A leucine in a surface loop, flanked by a proline and a glycine, marked this site on a Rieske domain-containing protein from Cytophagales. The binder was a nanobody, numbered here sequentially along its chain, as is the target. All structures and binding outcomes were predicted computationally, and none was measured by experiment.

Target sequence: MEEIILFNNRVQLMEQVKERSIVTIAIGPKKYCLTRVGEDVFVFESKCPHFDHPMNDAKVSPLGKVTCTWHNYQFDLNHGKETENRCRSLKTRKAYWNPSGQLAVQL

Starting nanobody: QVQLQESGGGLVQAGGSLRLSCAASGNSVSSYNMGWYRQAPGKEREFVAAIYRSGSTRYADSVKGRFTISRDNAKNTVYLQMNSLKPEDTAVYYCASSSGDYWGQGTQVTVSS

This is the structural model for those sequences.
């Protein structure tokens, strides 16, 4: 399994990703969305499971729910589960701080 | 499926303390982000505090240093310890979970001068 480095340290993360903002990142050949809520980082697929609306313009709540702006479907960022079970879960990737202090994800 | 029940509100003098409780059923409080919001009459509901799945916490600037959120996984309950209460803390307090788009009934906190 290959480890992909997303950010080199916490300072870089905080400078490039504001609280509850969404940035687009690459993990191998695929693009994902990344946000942070407090000190927790969440990585998720770039398109809404319902109708593939881009998630880069979604809204992130202080509790770590992401809302697609088209039909207002909401997903818990811990598991990707849609709050009313109306569609498949939003695919997520686990981001972690590795021993070198870098924010990483498994490919 | 998840139900949230707030309790512990009441009338308290400025400078006093209260502890709010949120009993959850349906899902574990340790599996989702949990938090508190509040709404004063004529104002929008505002964020107060959160405890995340990771155990990290965050607070609105207006309550930092005075309020503490915690959870007891064995009781499936989240707490908000409110110290040094001020009249501007007067509101209905709501527990919330990242697992759904629902609110409890709320518990009234009234801080008199």
């Amino acid at each position: 399994m290959e480890e992909i480095i997303l950010f080199n340290n916490r300072v870089q993360l905080m400078e490039q990703v504001k609280e509850r903002s969404i940035v687009t990142i690459a993990i191998g050949p695929k693009k994902y969305c990344l946000t942070r809520v407090g000190e927790d980082v969440f990585v998720f697929e770039s398109k809404c499971p319902h109708f593939d609306h881009p998630m880069n313009d979604a809204k992130v709540s202080p509790l770590g729910k992401v809302t697609c702006t088209w039909h207002n479907y909401q997903f818990d960022l811990n598991h990707g589960k849609e709050t009313e079970n109306r569609c498949r879960s939003l695919k997520t990737r686990k981001a972690y701080w590795n021993p070198s202090g870098q924010l990483a994800v498994q490919l | 499926q998840v139900q949230l029940q707030e309790s512990g509100g009441g009338l308290v003098q400025a400078g006093g303390s209260l502890r709010l409780s949120c009993a959850a059923s349906g899902n574990s409080v340790s599996s989702y982000n949990m938090g508190w919001y509040r709404q004063a009459p004529g104002k929008e509901r505002e964020f107060v505090a959160a405890i995340y799945r990771s155990g990290s916490t965050r607070y609105a600037d207006s309550v930092k240093g005075r309020f503490t959120i915690s959870r007891d996984n064995a009781k499936n309950t989240v707490y908000l310890q409110m110290n040094s209460l001020k009249p501007e803390d007067t509101a209905v307090y709501y527990c919330a979970s990242s697992s759904g788009d629902y609110w409890g009934q709320g518990t009234q906190v009234t801080v008199s001068s």

The nanobody met target Leu63 with CDR1, CDR3 and its framework, while CDR2 reached target Val37 and Asp40. All mutations were in the nanobody. Each variant was built on the reference, the best design up to that point, and compared with it.

The first variant was Tyr32→Ser/Tyr52→Ile/Arg58→Phe. Tyr32 in CDR1 had rested against target Asp76 and His79. In CDR2, Tyr52 had touched target Val37 and hydrogen-bonded to the Pro62 backbone, while Arg58 formed a salt bridge with target Glu19. The variant was expected to be a much weaker binder, and no reliable complex emerged. Removing two aromatic rings may have cost too much packing.

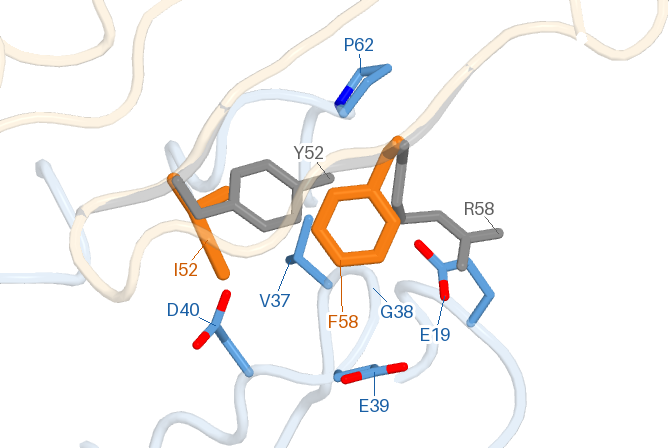
Arg58→Phe and Tyr52→Ile overlaid on the reference pose near target Glu19, Val37 and Pro62, with old side chains gray, new ones orange and target residues blue. Here and below, any dashes link polar atoms that lie close in one sampled model; a bond that most other predictions lack is treated as absent in the text.

Met34→Ile/Arg53→Lys/Arg58→Phe altered a CDR1 residue grazing target Leu63, a CDR2 arginine against target Asn78, and the same salt bridge. This was predicted to weaken binding greatly. The pose was uncertain, and no single mutation could be blamed.

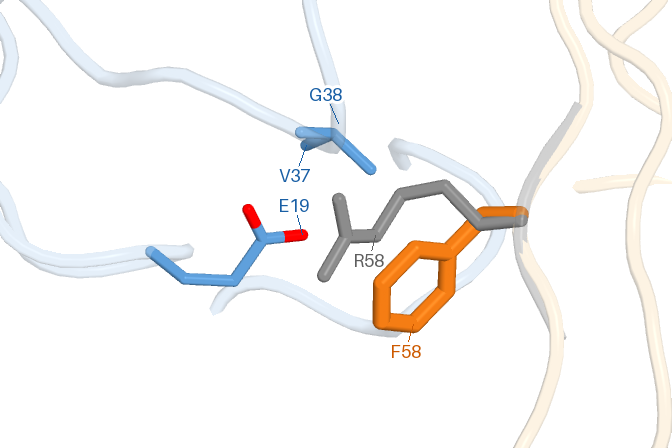
Arg58→Phe overlaid on the reference pose, with target Glu19, Val37 and Gly38.

Tyr32→Arg alone replaced the ring beside target Asp76 and His79. It was expected to hurt binding badly. The arginine only brushed target Asp76 and Asn78, and binder Asp101 lost contact with target Gln74. A flat ring apparently suited this surface better than a flexible cation, despite the nearby acid.

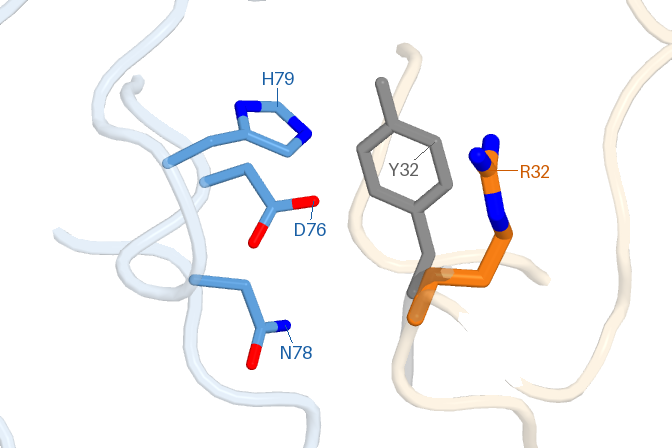
Tyr32→Arg with target Asp76, Asn78 and His79.

Tyr32→Leu/Tyr52→Pro/Arg58→Phe revisited the tyrosines on target His79 and Val37 and the arginine paired with target Glu19. A far weaker binder was expected, with no trustworthy pose. Both rings were again missing, and proline may also have distorted CDR2.

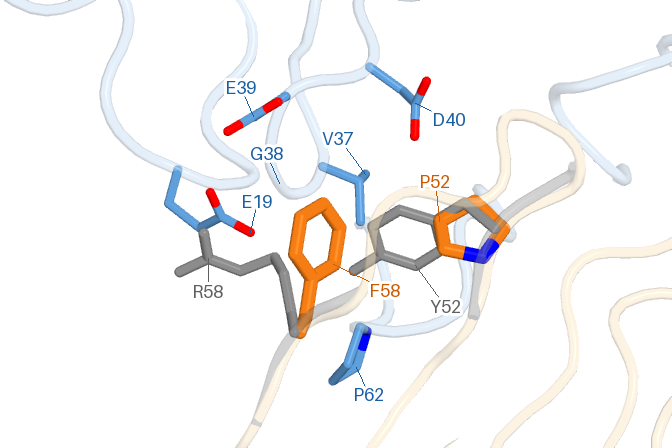
Arg58→Phe and Tyr52→Pro overlaid on the reference pose near target Glu19, Val37 and Pro62.

Tyr52→Arg changed only the ring between target Val37 and Pro62. It was predicted to weaken binding severely, and the nanobody could not be placed with confidence. A charged group was probably a poor match for these nonpolar neighbors.

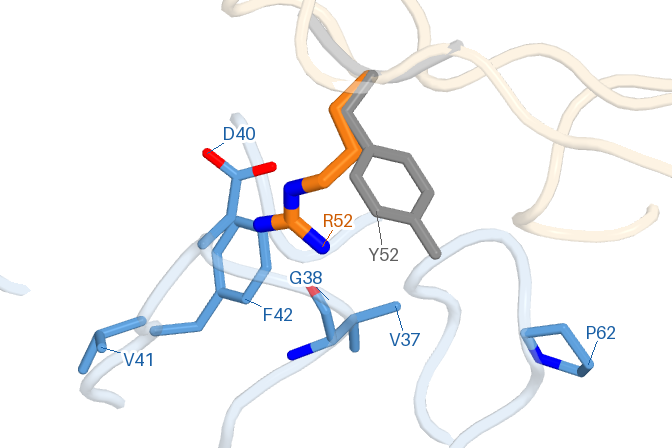
Tyr52→Arg overlaid on the reference pose near target Val37, Asp40, Phe42 and Pro62.

Gly35→Arg added a long side chain where CDR1 had just reached target Leu63. The mutation was expected to hurt greatly and gave no dependable complex. There was probably too little room beside the leucine.

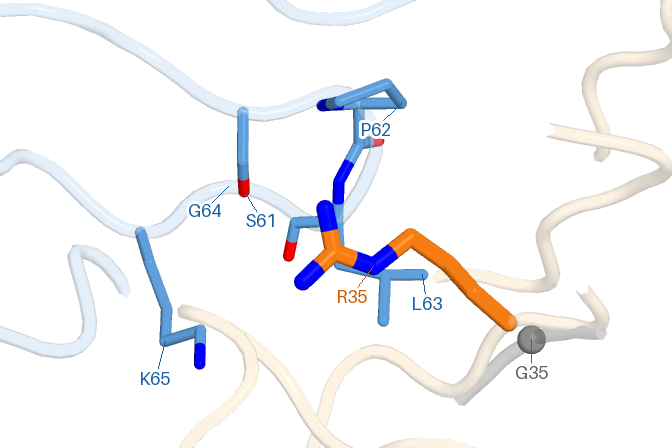
Gly35→Arg overlaid on the reference pose beside target Pro62, Leu63 and Gly64.

Arg58→Lys/Ser97→Thr/Asp101→Ala changed the partner of target Glu19 and two CDR3 residues: Ser97, which skimmed target Leu63 and Lys65, and Asp101, which hydrogen-bonded to target Gln74. Predicted binding stayed about level, and the reference was kept. Lys58 preserved the salt bridge, Thr97 remained marginal, and Ala101 touched target Glu84. Binder Ser56 lost its hydrogen bond to target Asp40, so small gains and losses may have canceled.

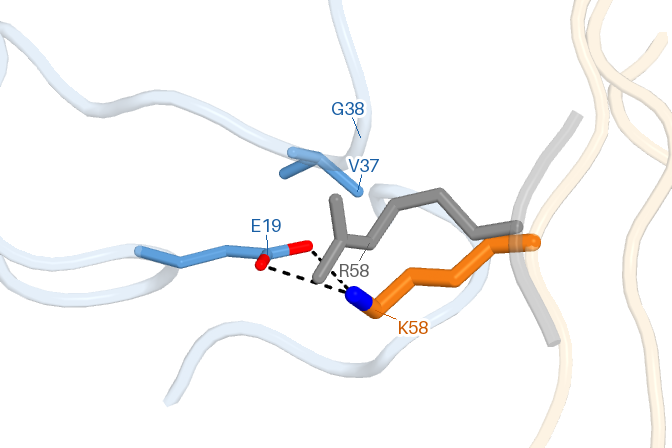
Arg58→Lys with target Glu19, Val37 and Gly38.

Arg58→Gln removed the charge from the residue touching target Glu19 and Gly38. This variant was expected to be a stronger binder and became the reference. Glutamine hydrogen-bonded to Glu19 and still lay against Gly38. The salt bridge therefore seemed dispensable, although the contacts did not explain the gain.

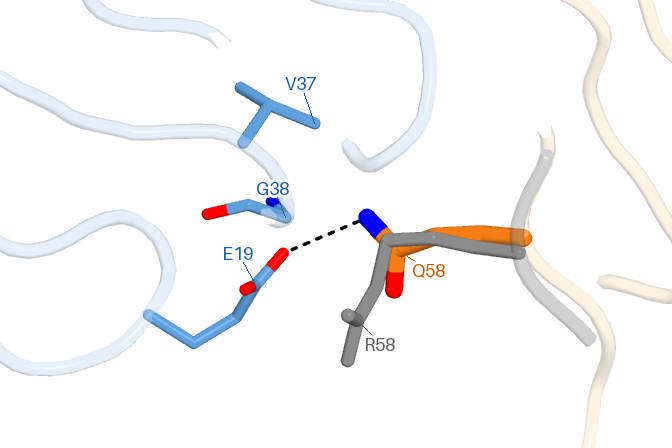
Arg58→Gln with target Glu19, Val37 and Gly38.

Gly100→Asn gave a side chain to a CDR3 residue whose backbone hydrogen-bonded to target Lys65. It was predicted to strengthen binding and was carried forward. The backbone bond persisted, while binder Ser98 shifted its packing from target Leu63 to Asp76. Asparagine made no new contact itself, but may have steadied the loop, being less flexible than glycine.

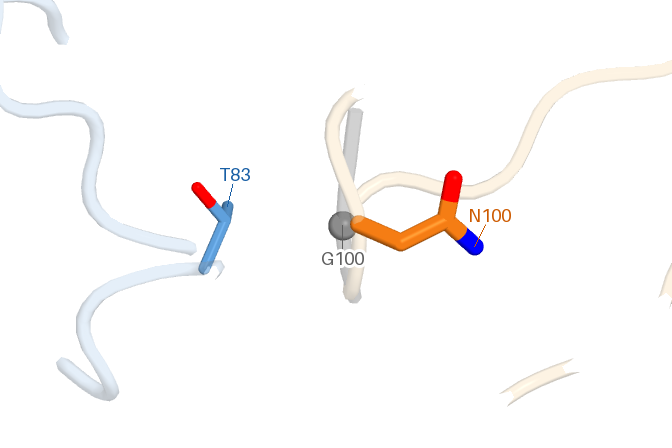
Gly100→Asn with target Thr83.

Ser54→Ile replaced one of two CDR2 serines hydrogen-bonded to target Asp40. A much weaker binder was expected, and its position was uncertain. Isoleucine has no hydroxyl to offer and probably crowded the carboxylate.

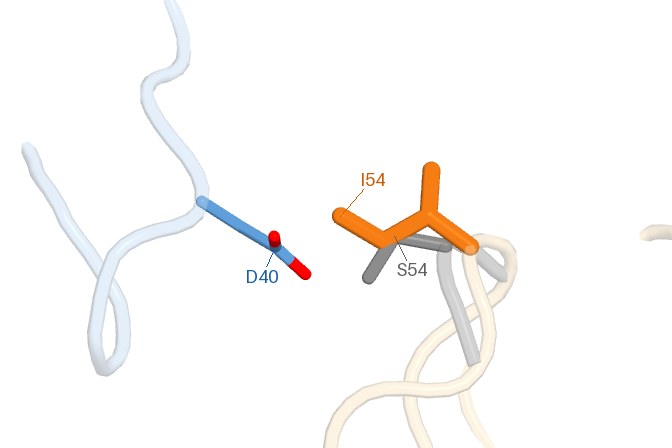
Ser54→Ile overlaid on the reference pose beside target Asp40.

Ser56→Leu replaced the other serine bonded to target Asp40. This too was predicted to weaken binding sharply, leaving no credible pose. Because an earlier variant had lost this bond at no net cost, leucine's nonpolar bulk may have been the greater problem.

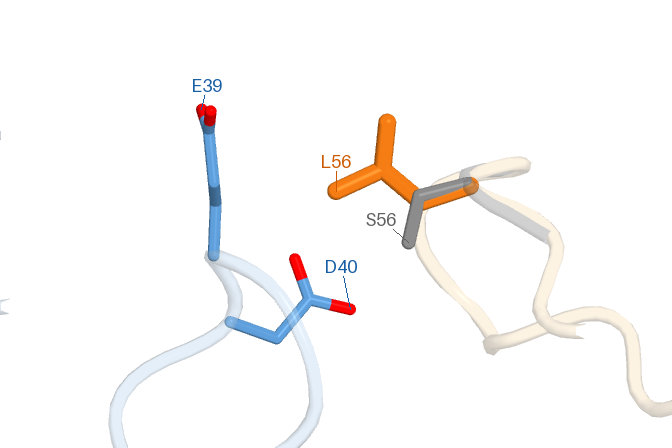
Ser56→Leu overlaid on the reference pose beside target Glu39 and Asp40.

Ser31→Arg/Tyr32→Phe/Asn100→Asp altered a CDR1 serine grazing target Asn78 and His79, the ring on target Asp76, and the residue bonded to target Lys65. The combination was expected to hurt substantially. With no reliable complex, the effects of two new charges and a lost hydroxyl could not be separated.

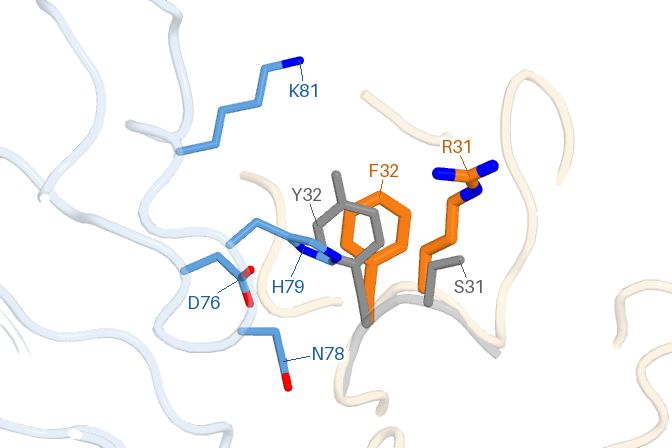
Tyr32→Phe and Ser31→Arg overlaid on the reference pose near target Asp76, Asn78 and His79.

Next came Tyr52→Phe/Gln58→Phe/Asp101→Asn. In the reference, Tyr52 touched target Val37 and Leu63 and bonded to the Pro62 backbone, Gln58 bonded to target Glu19, and Asp101 lay against target Gln74, near the like-charged Glu84. The variant was expected to be a stronger binder and became the reference. Phe52 nestled among target Val37, Asp40, Phe42, Pro62, Leu63 and Gly64, while Phe58 covered target Val37 and Gly38. Asn101 hydrogen-bonded to target Lys65, Gln74 and Thr83, and binder Ser99 gained a backbone bond to target Lys81. Broader nonpolar packing and relief of repulsion could both have contributed. Phe58 had appeared in three unfavorable combinations, whose other mutations now seemed the likelier cause.

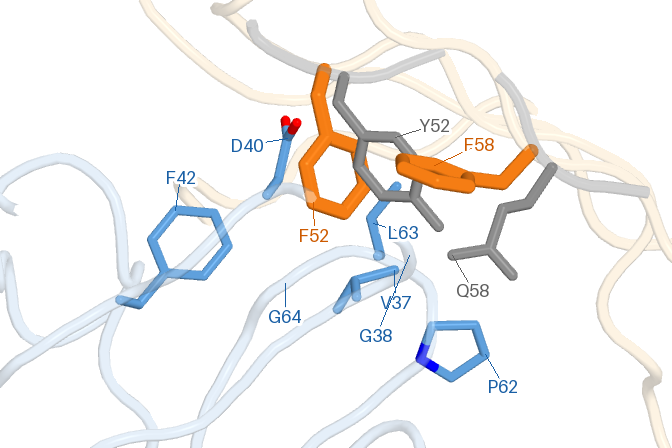
Tyr52→Phe and Gln58→Phe with target Val37, Gly38, Phe42, Pro62 and Leu63.

Ser99→Ala removed a hydroxyl from the CDR3 residue bonded to target Lys81. Predicted binding was essentially unchanged, and the serine was retained. Alanine made the same backbone bond, suggesting that the hydroxyl contributed little.

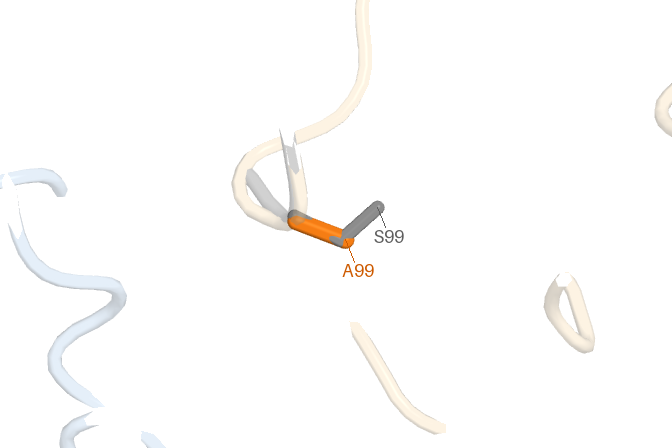
Ser99→Ala, with no target residue near enough to be drawn.

Asn33→Ile/Ala96→Val/Ser97→Leu put larger nonpolar groups around target Leu63. Asn33 in CDR1 had hydrogen-bonded to that residue's backbone and to target Asn78, whereas Ala96 and Ser97 in CDR3 had made only glancing contact. The set was predicted to weaken binding greatly and yielded no convincing pose. Lost hydrogen bonds and crowding were both plausible causes.

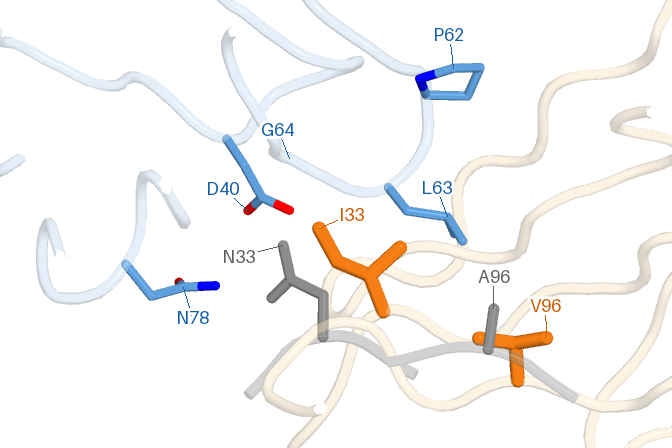
Asn33→Ile and Ala96→Val with target Pro62, Leu63, Gly64 and Asn78.

Asn33→Asp/Phe58→Ser/Ser98→Ala changed the bridge between target Leu63 and Asn78, the ring on target Val37, and a hydroxyl bonded to target Asp76. A far weaker binder was expected, again without a dependable pose. Any of the three could have mattered, since aspartate lacks asparagine's donor group, serine covers little surface, and alanine has no hydroxyl.

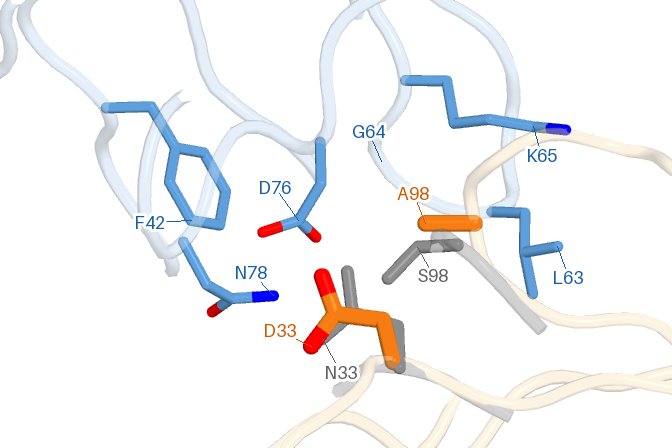
Asn33→Asp and Ser98→Ala overlaid on the reference pose near target Leu63, Asp76 and Asn78.

Asn101→Ser shortened the side chain bonded to target Lys65, Gln74 and Thr83. It was expected neither to help nor to hurt appreciably, and the reference stood. Serine made only faint contact with those residues, so asparagine's hydrogen bonds apparently added little.

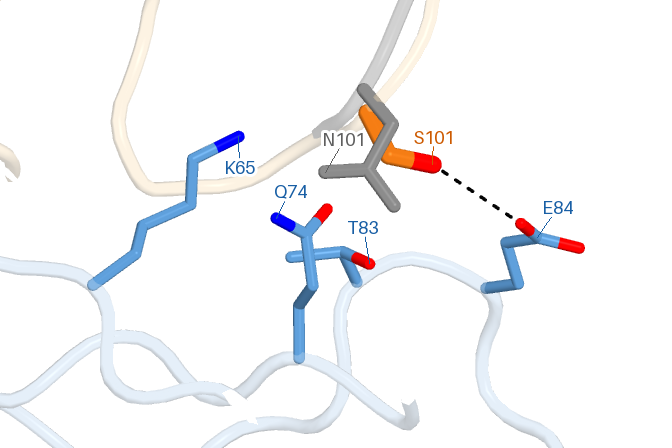
Asn101→Ser with target Lys65, Gln74, Thr83 and Glu84.

Arg53→Gly/Ser56→Val/Asn101→Leu replaced the arginine against target Asn78 and His79, a serine bonded to target Asp40, and the asparagine beside target Gln74. Together they were predicted to weaken binding drastically, and the pose was unreliable. Valine beside Asp40 recalled the earlier leucine, but its effect was not isolated.

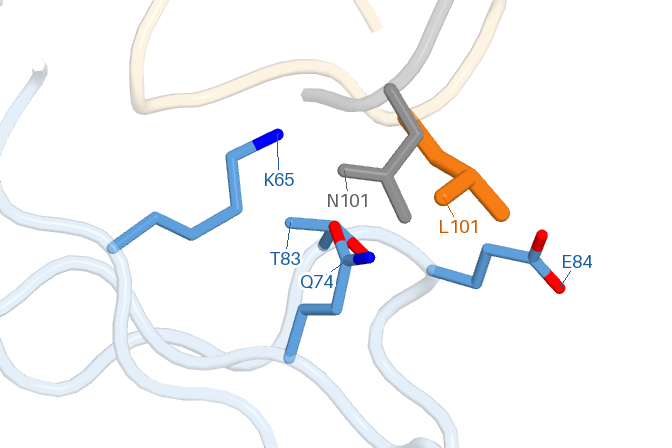
Asn101→Leu with target Lys65, Gln74, Thr83 and Glu84.

Ser54→Phe/Ser56→Gly/Ala96→Tyr changed both serines bonded to target Asp40 and the alanine skirting target Leu63. This variant was expected to be a much weaker binder and could not be positioned confidently. Asp40 probably lacked partners, and either new ring may have caused crowding.

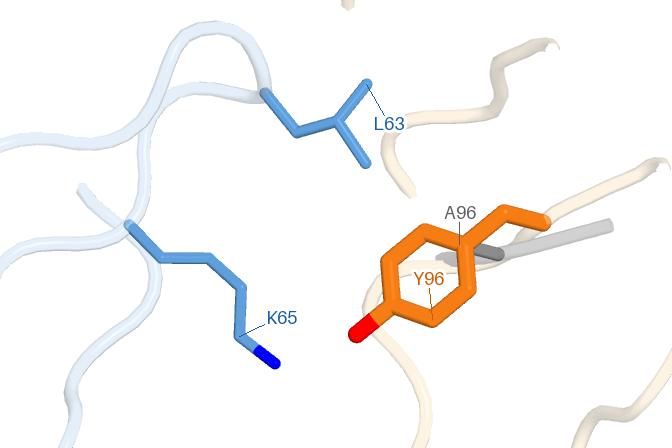
Ala96→Tyr with target Leu63 and Lys65.

The best design overall carried Tyr52→Phe/Arg58→Phe/Gly100→Asn/Asp101→Asn. It was expected to be a far stronger binder than the starting nanobody, and its interface was modeled with confidence.

Final nanobody: QVQLQESGGGLVQAGGSLRLSCAASGNSVSSYNMGWYRQAPGKEREFVAAIFRSGSTFYADSVKGRFTISRDNAKNTVYLQMNSLKPEDTAVYYCASSSNNYWGQGTQVTVSS

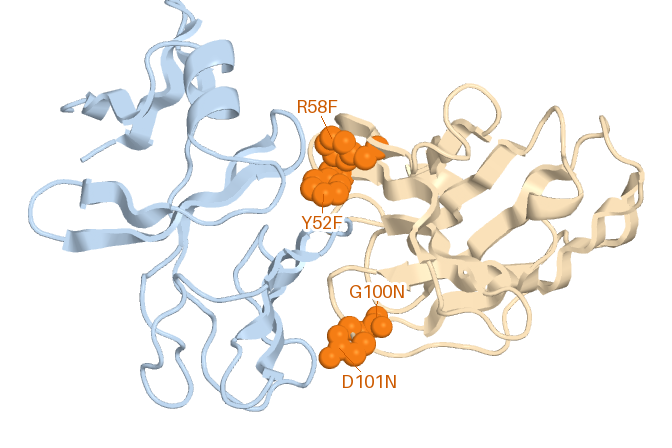
The final complex, with the target pale blue, the nanobody pale orange and side chains differing from the start as orange spheres.

The predictions favored aromatic rings at binder positions 52 and 58, covering the nonpolar patch around target Val37, with no need for a salt bridge to target Glu19. They also favored tyrosine at 32 against target Asp76 and His79, small hydroxyl-bearing residues at 54 and 56 for target Asp40, and asparagine at 100. Binder Asn33, Phe47, Arg53 and Ser98 completed the interface along target Pro62, Leu63, Asn78 and Asp76, although none was tested alone. Position 99 accepted serine or alanine, and 101 accepted asparagine or serine. The predictions disfavored arginine in place of the rings at 32 or 52, bulk at 35 beside target Leu63, and large nonpolar side chains facing target Asp40.